The target was the LppA-like lipoprotein from Humibacillus xanthopallidus.

Target sequence: MTMRRGDGGRSGRGGPRTPVAGPRRRTLVAAAAALALLAGCTGSSGLTSEQARAAYDPVLQDVAKAAAGPLGAKWKDGTGGGTNLTTEGCRWFTKTMTAELDPTQTPDWDAVIADTKAALAAHGFPPAQQSQLTGGFTGIEAHDDKGARVTIQSKGTTNIRVSVPVNGPC

Starting minibinder: DEALEILKILKKHVDEIMELVLKAKANGPFGKELKEAAKSGDPELFISIIAKFFIKQGITAEQVKKMKPEEIVAELKKAMQ

Every structure and every effect on binding described here was computed by prediction, and none was measured.

## Mutant 1: positions 33 and 36

Changing the binder's glutamate 33 to glutamine and glutamate 36 to aspartate meant a predicted loss for complex formation. In the second helix, Glu36 had lain against the target's Gly78 and Thr79, hydrogen bonding to the backbone and side chain of Thr79. Aspartate, one carbon shorter, only grazed that threonine, and Gln33 lost the faint contact Glu33 had with it. Shorter reach at 36 was a plausible cause, though the changes were not separated.

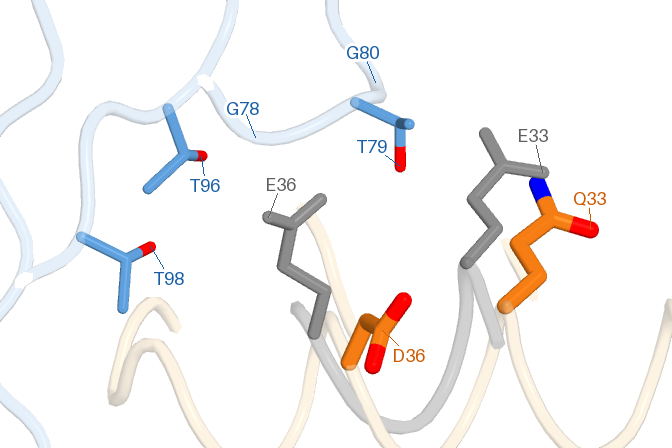
Glutamate 33 to glutamine and glutamate 36 to aspartate near the target's Gly78 and Thr79, with old side chains gray, new ones orange and target residues blue. Dashes in these pictures mark polar contacts in a single prediction; the text goes by what most predictions agree on, which may be fewer bonds.

## Mutant 2: position 45

With leucine 45 changed to valine, predicted binding fell sharply. Both side chains, in the third helix, touched the target's Phe93 and Arg161, so the partners alone did not explain it. Valine is smaller and less comfortable in a helix, and it may have filled the space poorly.

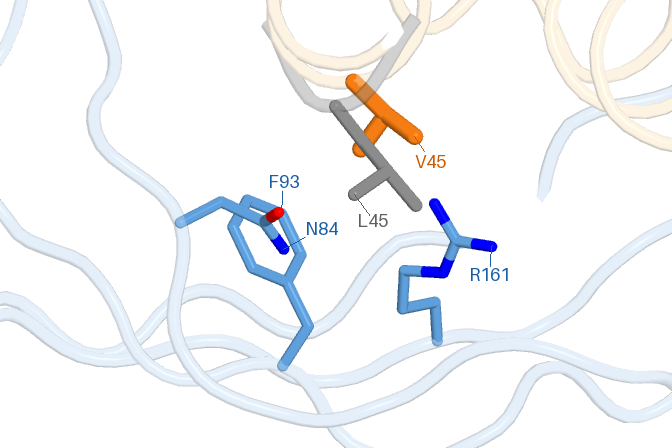
Leucine 45 to valine, with the target's Asn84, Phe93 and Arg161.

## Mutant 3: position 36

The glutamate 36 to glutamine mutant was predicted to bind far less well than the starting design. Gln36 still hydrogen bonded to the target's Thr79, but lost the bond to its backbone and the close fit against Gly78 and Thr79. Since aspartate had kept the charge and glutamine the length, this arrangement seemed to need both.

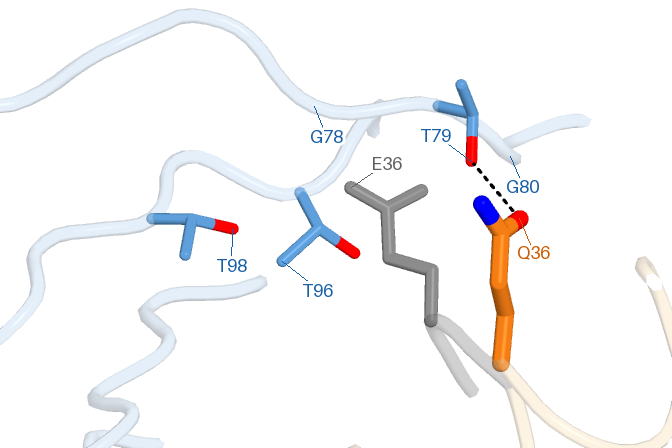
Glutamate 36 to glutamine, with the target's Gly78, Thr79 and Thr96.

## Mutant 4: position 44

Changing glutamate 44 to tyrosine brought a large predicted loss in complex formation. From the third helix, Glu44 had rested against the target's Thr86 and Thr87, hydrogen bonding to the backbone and side chain of Thr87. The mutant could not be placed reliably on the target, so its contacts were unknown. A bulky, neutral ring may have been a poor substitute for a flexible acid beside this polar loop.

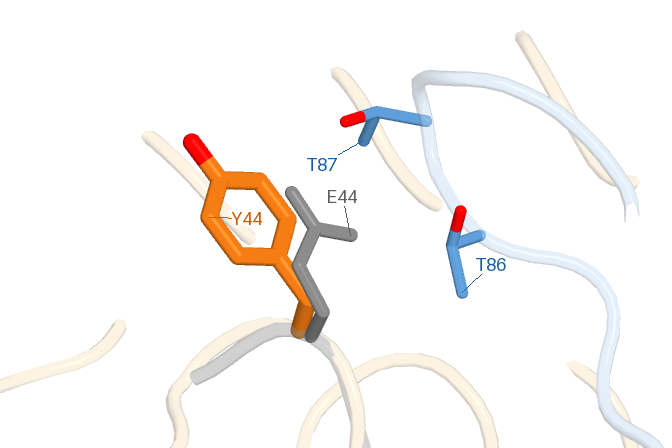
Glutamate 44 to tyrosine, laid onto the earlier design's pose beside the target's Thr86 and Thr87.

## Mutant 5: position 45

When leucine 45 became phenylalanine, modelled binding stayed about where it was. The ring met the same target residues, Phe93 and Arg161. The binder's Asp42 gained a backbone hydrogen bond to the target's Gln153, while Ser48 lost its bond to the backbone of the target's Leu85. Taken with valine, this suggested that the site needed about leucine's bulk and gained little from more. Leucine stayed.

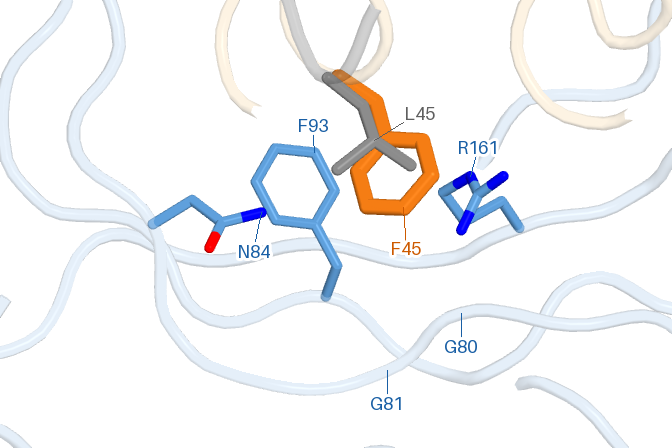
Leucine 45 to phenylalanine, with the target's Asn84, Phe93 and Arg161.

## Mutant 6: positions 39 and 40

The mutant combining lysine 39 to arginine with serine 40 to glutamate outperformed the starting design in predicted binding. At the end of the second helix, Ser40 had merely leaned on the target's Asn159. Glu40 reached across the target's strands, lying against Thr79, Thr96 and Thr98. It hydrogen bonded to Thr79 (backbone and side chain) and Thr96, formed a salt bridge with Arg161, and used its own backbone to bond to Gln153 and Asn159. Arg39 only brushed the target's Phe137 and Thr157, where lysine had sat against Thr157 and made a backbone bond to Asn159.

Hydrogen bonds from the binder's Asp15, Glu36 and Lys52 to the target's Thr134, Thr79 and Asn84, respectively, disappeared. A carboxylate suits a patch of hydroxyls beside an arginine, and Glu40 appeared to take over at Thr79, but the gain could only be assigned to the pair. Both changes were carried forward.

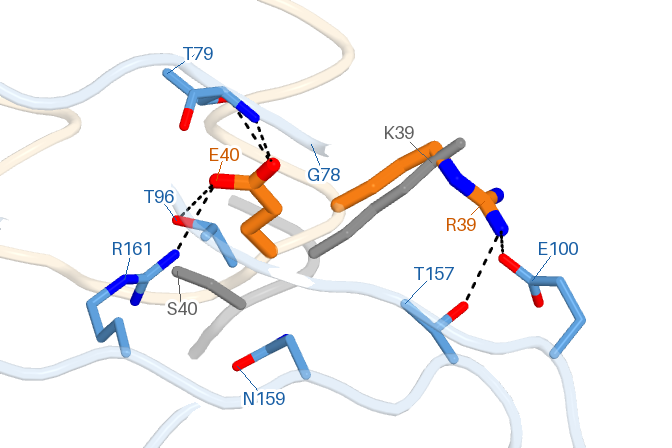
Lysine 39 to arginine and serine 40 to glutamate, with the target's Thr79, Thr96, Thr157, Asn159 and Arg161.

## Mutant 7: position 48

Changing serine 48 to asparagine gave a predicted gain in complex formation. Like serine, this third-helix asparagine lay against the target's Asn84 and hydrogen bonded to the backbone of Leu85, but it lacked serine's bond to Asn84. The contacts therefore offered no clear explanation, although the longer amide may have met that backbone at a better angle. Asn48 joined the best design so far.

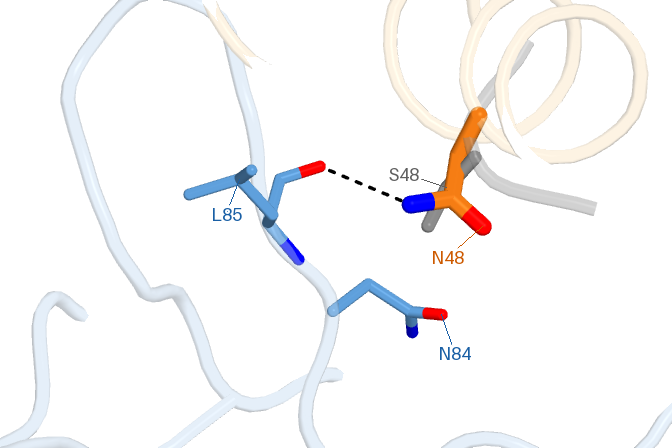
Serine 48 to asparagine, with the target's Asn84 and Leu85.

## Mutant 8: position 7

With leucine 7 changed to glycine, predicted binding dropped steeply. Leu7, in the first helix, had covered the target's Leu85 and Thr86, and without it no dependable binding arrangement emerged. Glycine removes the hydrophobic side chain and also destabilizes helices, and either effect could have been responsible.

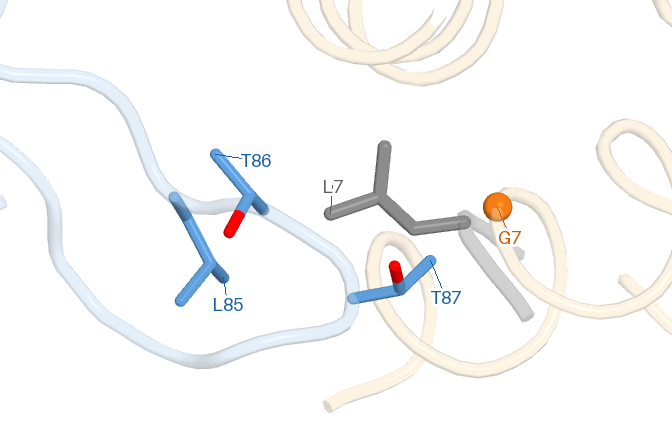
Leucine 7 to glycine, with the target's Leu85, Thr86 and Thr87.

## Mutant 9: position 42

The aspartate 42 to phenylalanine mutant surpassed the best design so far in predicted binding. Asp42, in the loop between the second and third helices, had formed a salt bridge with the target's Arg161. Phenylalanine gave that up and settled against both Arg161 and Phe93. An aromatic ring can pair with another ring and with the flat face of an arginine, which probably suited this spot.

The surroundings also rearranged. The binder's Glu40 lost its own salt bridge to Arg161, while the backbones of Glu40 and Gly41 gained hydrogen bonds to that arginine. The binder's Lys11 replaced Glu44 in hydrogen bonding to the target's Thr87, and Glu44 now engaged the target's Phe93 and Arg149. Phe42 was kept.

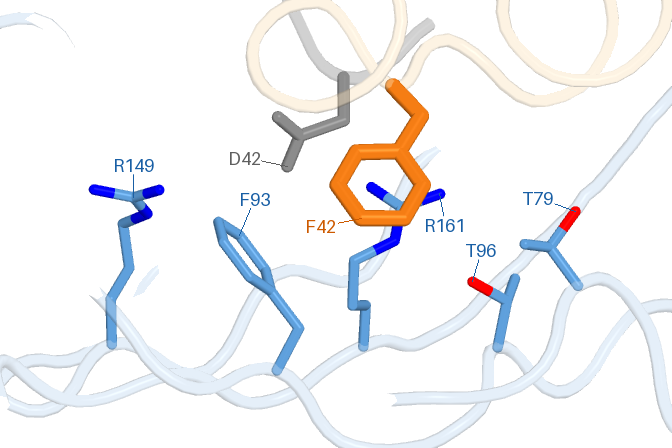
Aspartate 42 to phenylalanine, with the target's Phe93, Arg149 and Arg161.

## Mutant 10: positions 33 and 42

Changing glutamate 33 to isoleucine along with phenylalanine 42 to asparagine produced a large predicted loss in complex formation. Asn42 still touched the target's Arg161 but no longer Phe93. The binder's Glu44 left Phe93 and its salt bridge with Arg149 to return to the target's Thr87, and Lys11 lost its bond there. Neither residue at 33 made lasting contact with the target, and this mutant alone could not apportion the loss.

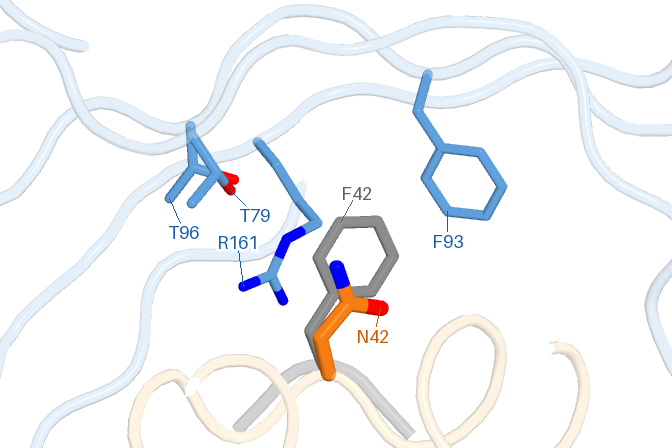
Phenylalanine 42 to asparagine in mutant 10, with the target's Phe93 and Arg161.

## Mutant 11: position 42

With phenylalanine 42 changed to asparagine alone, modelled binding went down. Contact with the target's Phe93 was again lost, and the binder's Glu44 and Lys11 shifted as before, while Arg39 came to rest on the target's Thr157. This supported a role for the ring. The drop was smaller than in mutant 10, implying that Ile33 had added a cost of its own, for reasons the contacts did not reveal.

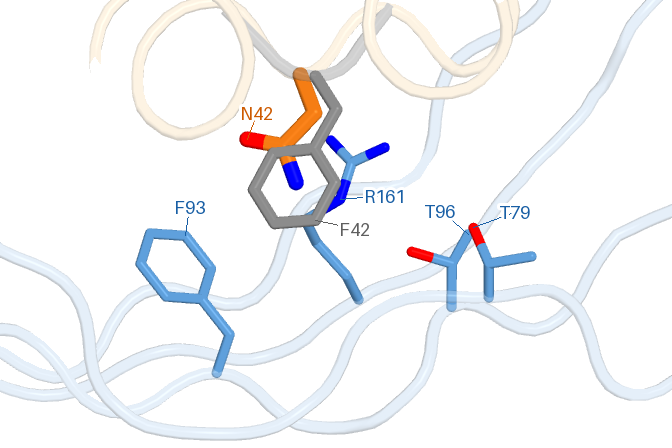
Phenylalanine 42 to asparagine alone, with the target's Thr79, Phe93 and Arg161.

## Mutant 12: positions 3 and 42

The mutant pairing alanine 3 to glutamine with phenylalanine 42 to asparagine fell short of the best design so far in predicted binding. Gln3, in the first helix, lay against the target's Leu85, which alanine had only skimmed. The binder's Asn48 moved its hydrogen bond from the backbone of Leu85 to the target's Asn84, and Glu36 touched the target's Thr79. Asn42 again missed the target's Phe93, and the added contacts evidently did not compensate.

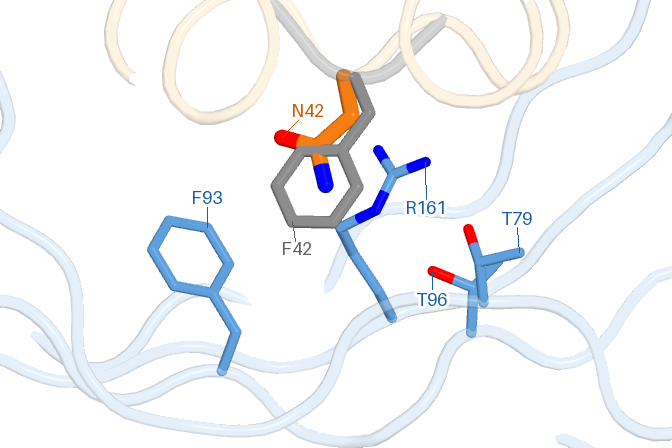
Phenylalanine 42 to asparagine in mutant 12, with the target's Phe93, Thr96 and Arg161.

## Mutant 13: position 1

Changing aspartate 1 to asparagine made no real difference to predicted complex formation. Neither residue at the binder's N terminus engaged the target consistently, so removing the charge had little to disturb. Asp1 remained.

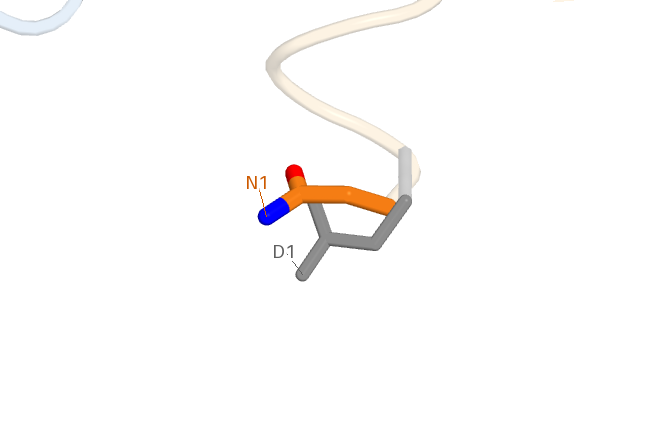
Aspartate 1 to asparagine, with no target residue close enough to be drawn.

## Mutant 14: position 3

When alanine 3 alone was changed to glutamine, predicted binding held steady. The longer side chain again made fuller contact with the target's Leu85, but a polar amide probably had little to offer a leucine. This also pointed to Asn42 as the source of the loss in mutant 12. Alanine was retained.

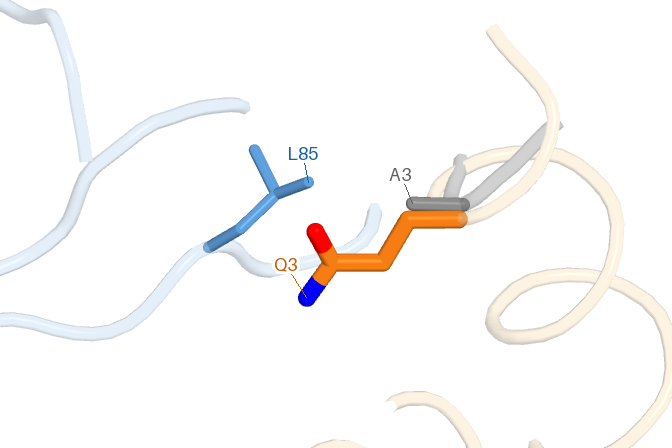
Alanine 3 to glutamine, with the target's Leu85.

## Mutant 15: position 40

The glutamate 40 to aspartate mutant paralleled the best design so far in predicted binding. Asp40 preserved the hydrogen bonds to the target's Thr79, the contact with Thr96, and the backbone bonds to Gln153, Asn159 and Arg161. It fitted less closely against Thr79, which the binder's Glu36 and Phe42 now touched. The binder's Arg39 lost a salt bridge it had by then formed with the target's Glu100. Either acid apparently reached far enough, and glutamate stayed.

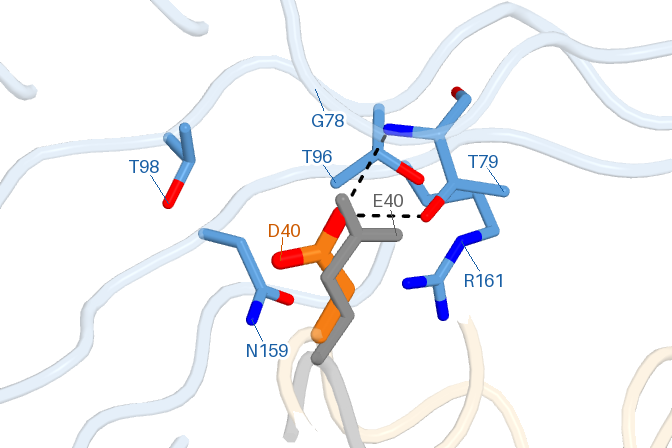
Glutamate 40 to aspartate, with the target's Thr79, Thr96, Asn159 and Arg161.

## Mutant 16: position 62

Changing glutamate 62 to serine had no appreciable consequence for predicted complex formation. This fourth-helix position made no persistent contact with the target in either form, which fitted the result. The change was not adopted.

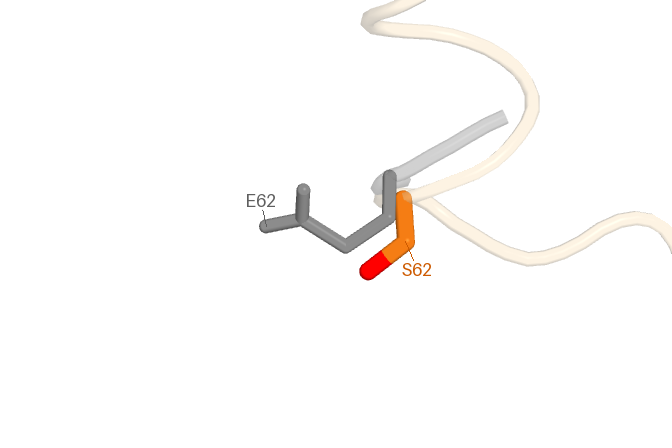
Glutamate 62 to serine, with no target residue near enough to be shown.

## Mutant 17: position 42

With phenylalanine 42 changed to tyrosine, modelled binding stayed put. Tyrosine lay against the target's Phe93 and Arg161 just as phenylalanine had, and its hydroxyl found no steady hydrogen bond to the target. Since aspartate and asparagine had both done worse, the ring appeared to be what counted. Phe42 remained.

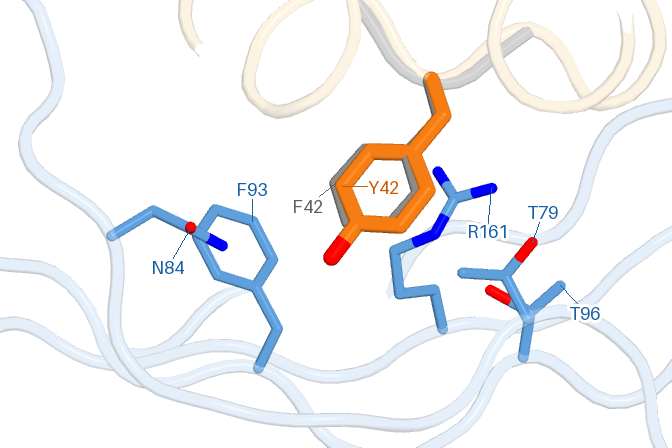
Phenylalanine 42 to tyrosine, with the target's Asn84, Phe93 and Arg161.

## Mutant 18: positions 37 and 49

The mutant carrying alanine 37 to leucine and isoleucine 49 to glutamine trailed far behind the best design so far in predicted binding. Neither position, in the second and third helices respectively, contacted the target steadily before or after. Yet the binder shifted on the target: Arg39 lost its salt bridge to the target's Glu100, and Glu40 lost its close fit against the target's Thr79 and its bond to that backbone. Added bulk at 37 or polarity at 49 may have disturbed how the helices fitted together, but neither was tested alone.

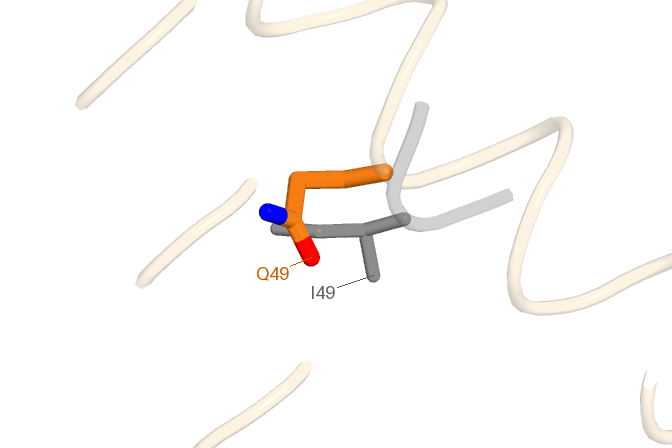
Isoleucine 49 to glutamine, with no target residue close enough to be drawn.

## What the target wants

The best design overall was mutant 9, carrying Arg39, Glu40, Phe42 and Asn48. It had a confidently modelled interface and was predicted to bind far better than the starting design.

Final sequence: DEALEILKILKKHVDEIMELVLKAKANGPFGKELKEAAREGFPELFINIIAKFFIKQGITAEQVKKMKPEEIVAELKKAMQ

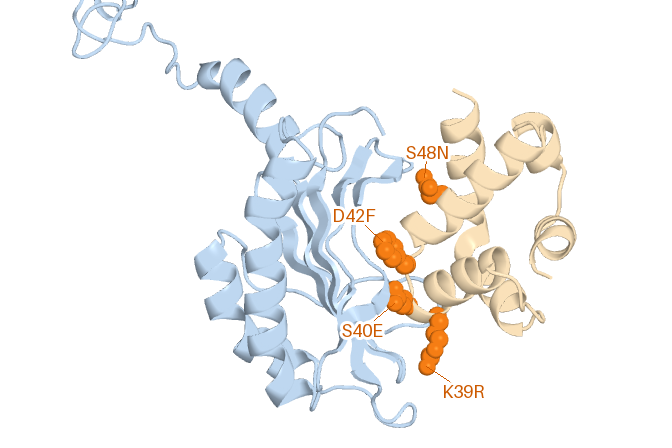
The whole final complex, with the target pale blue, the binder pale orange and the side chains that differ from the start as orange spheres.

The predictions favored an interface built around the turn between the binder's second and third helices. Position 40 suited an acid, glutamate or aspartate, hydrogen bonded to the target's Thr79, with the backbone at 40 and 41 bonding to the target's Gln153 and Arg161. Position 42 did best with an aromatic ring, phenylalanine or tyrosine, against the target's Phe93 and Arg161, even at the price of a salt bridge. Arg39 paired with the target's Glu100, though its separate value was never established.

Along the third helix, the predictions favored glutamate at 44, which ended beside the target's Arg149, a hydrophobic residue of at least leucine's size at 45, and asparagine over serine at 48, facing the backbone of the target's Leu85. In the first helix they favored keeping Leu7 over the target's Leu85 and Thr86.

They argued against glycine at 7, tyrosine at 44, valine at 45, small polar residues at 42, and replacing Glu36, at least while it held the target's Thr79. The changes tried at 1, 3 and 62 made little difference, but Ile33 and the combination of Leu37 with Gln49 appeared costly, so a position without target contacts was not necessarily free to change.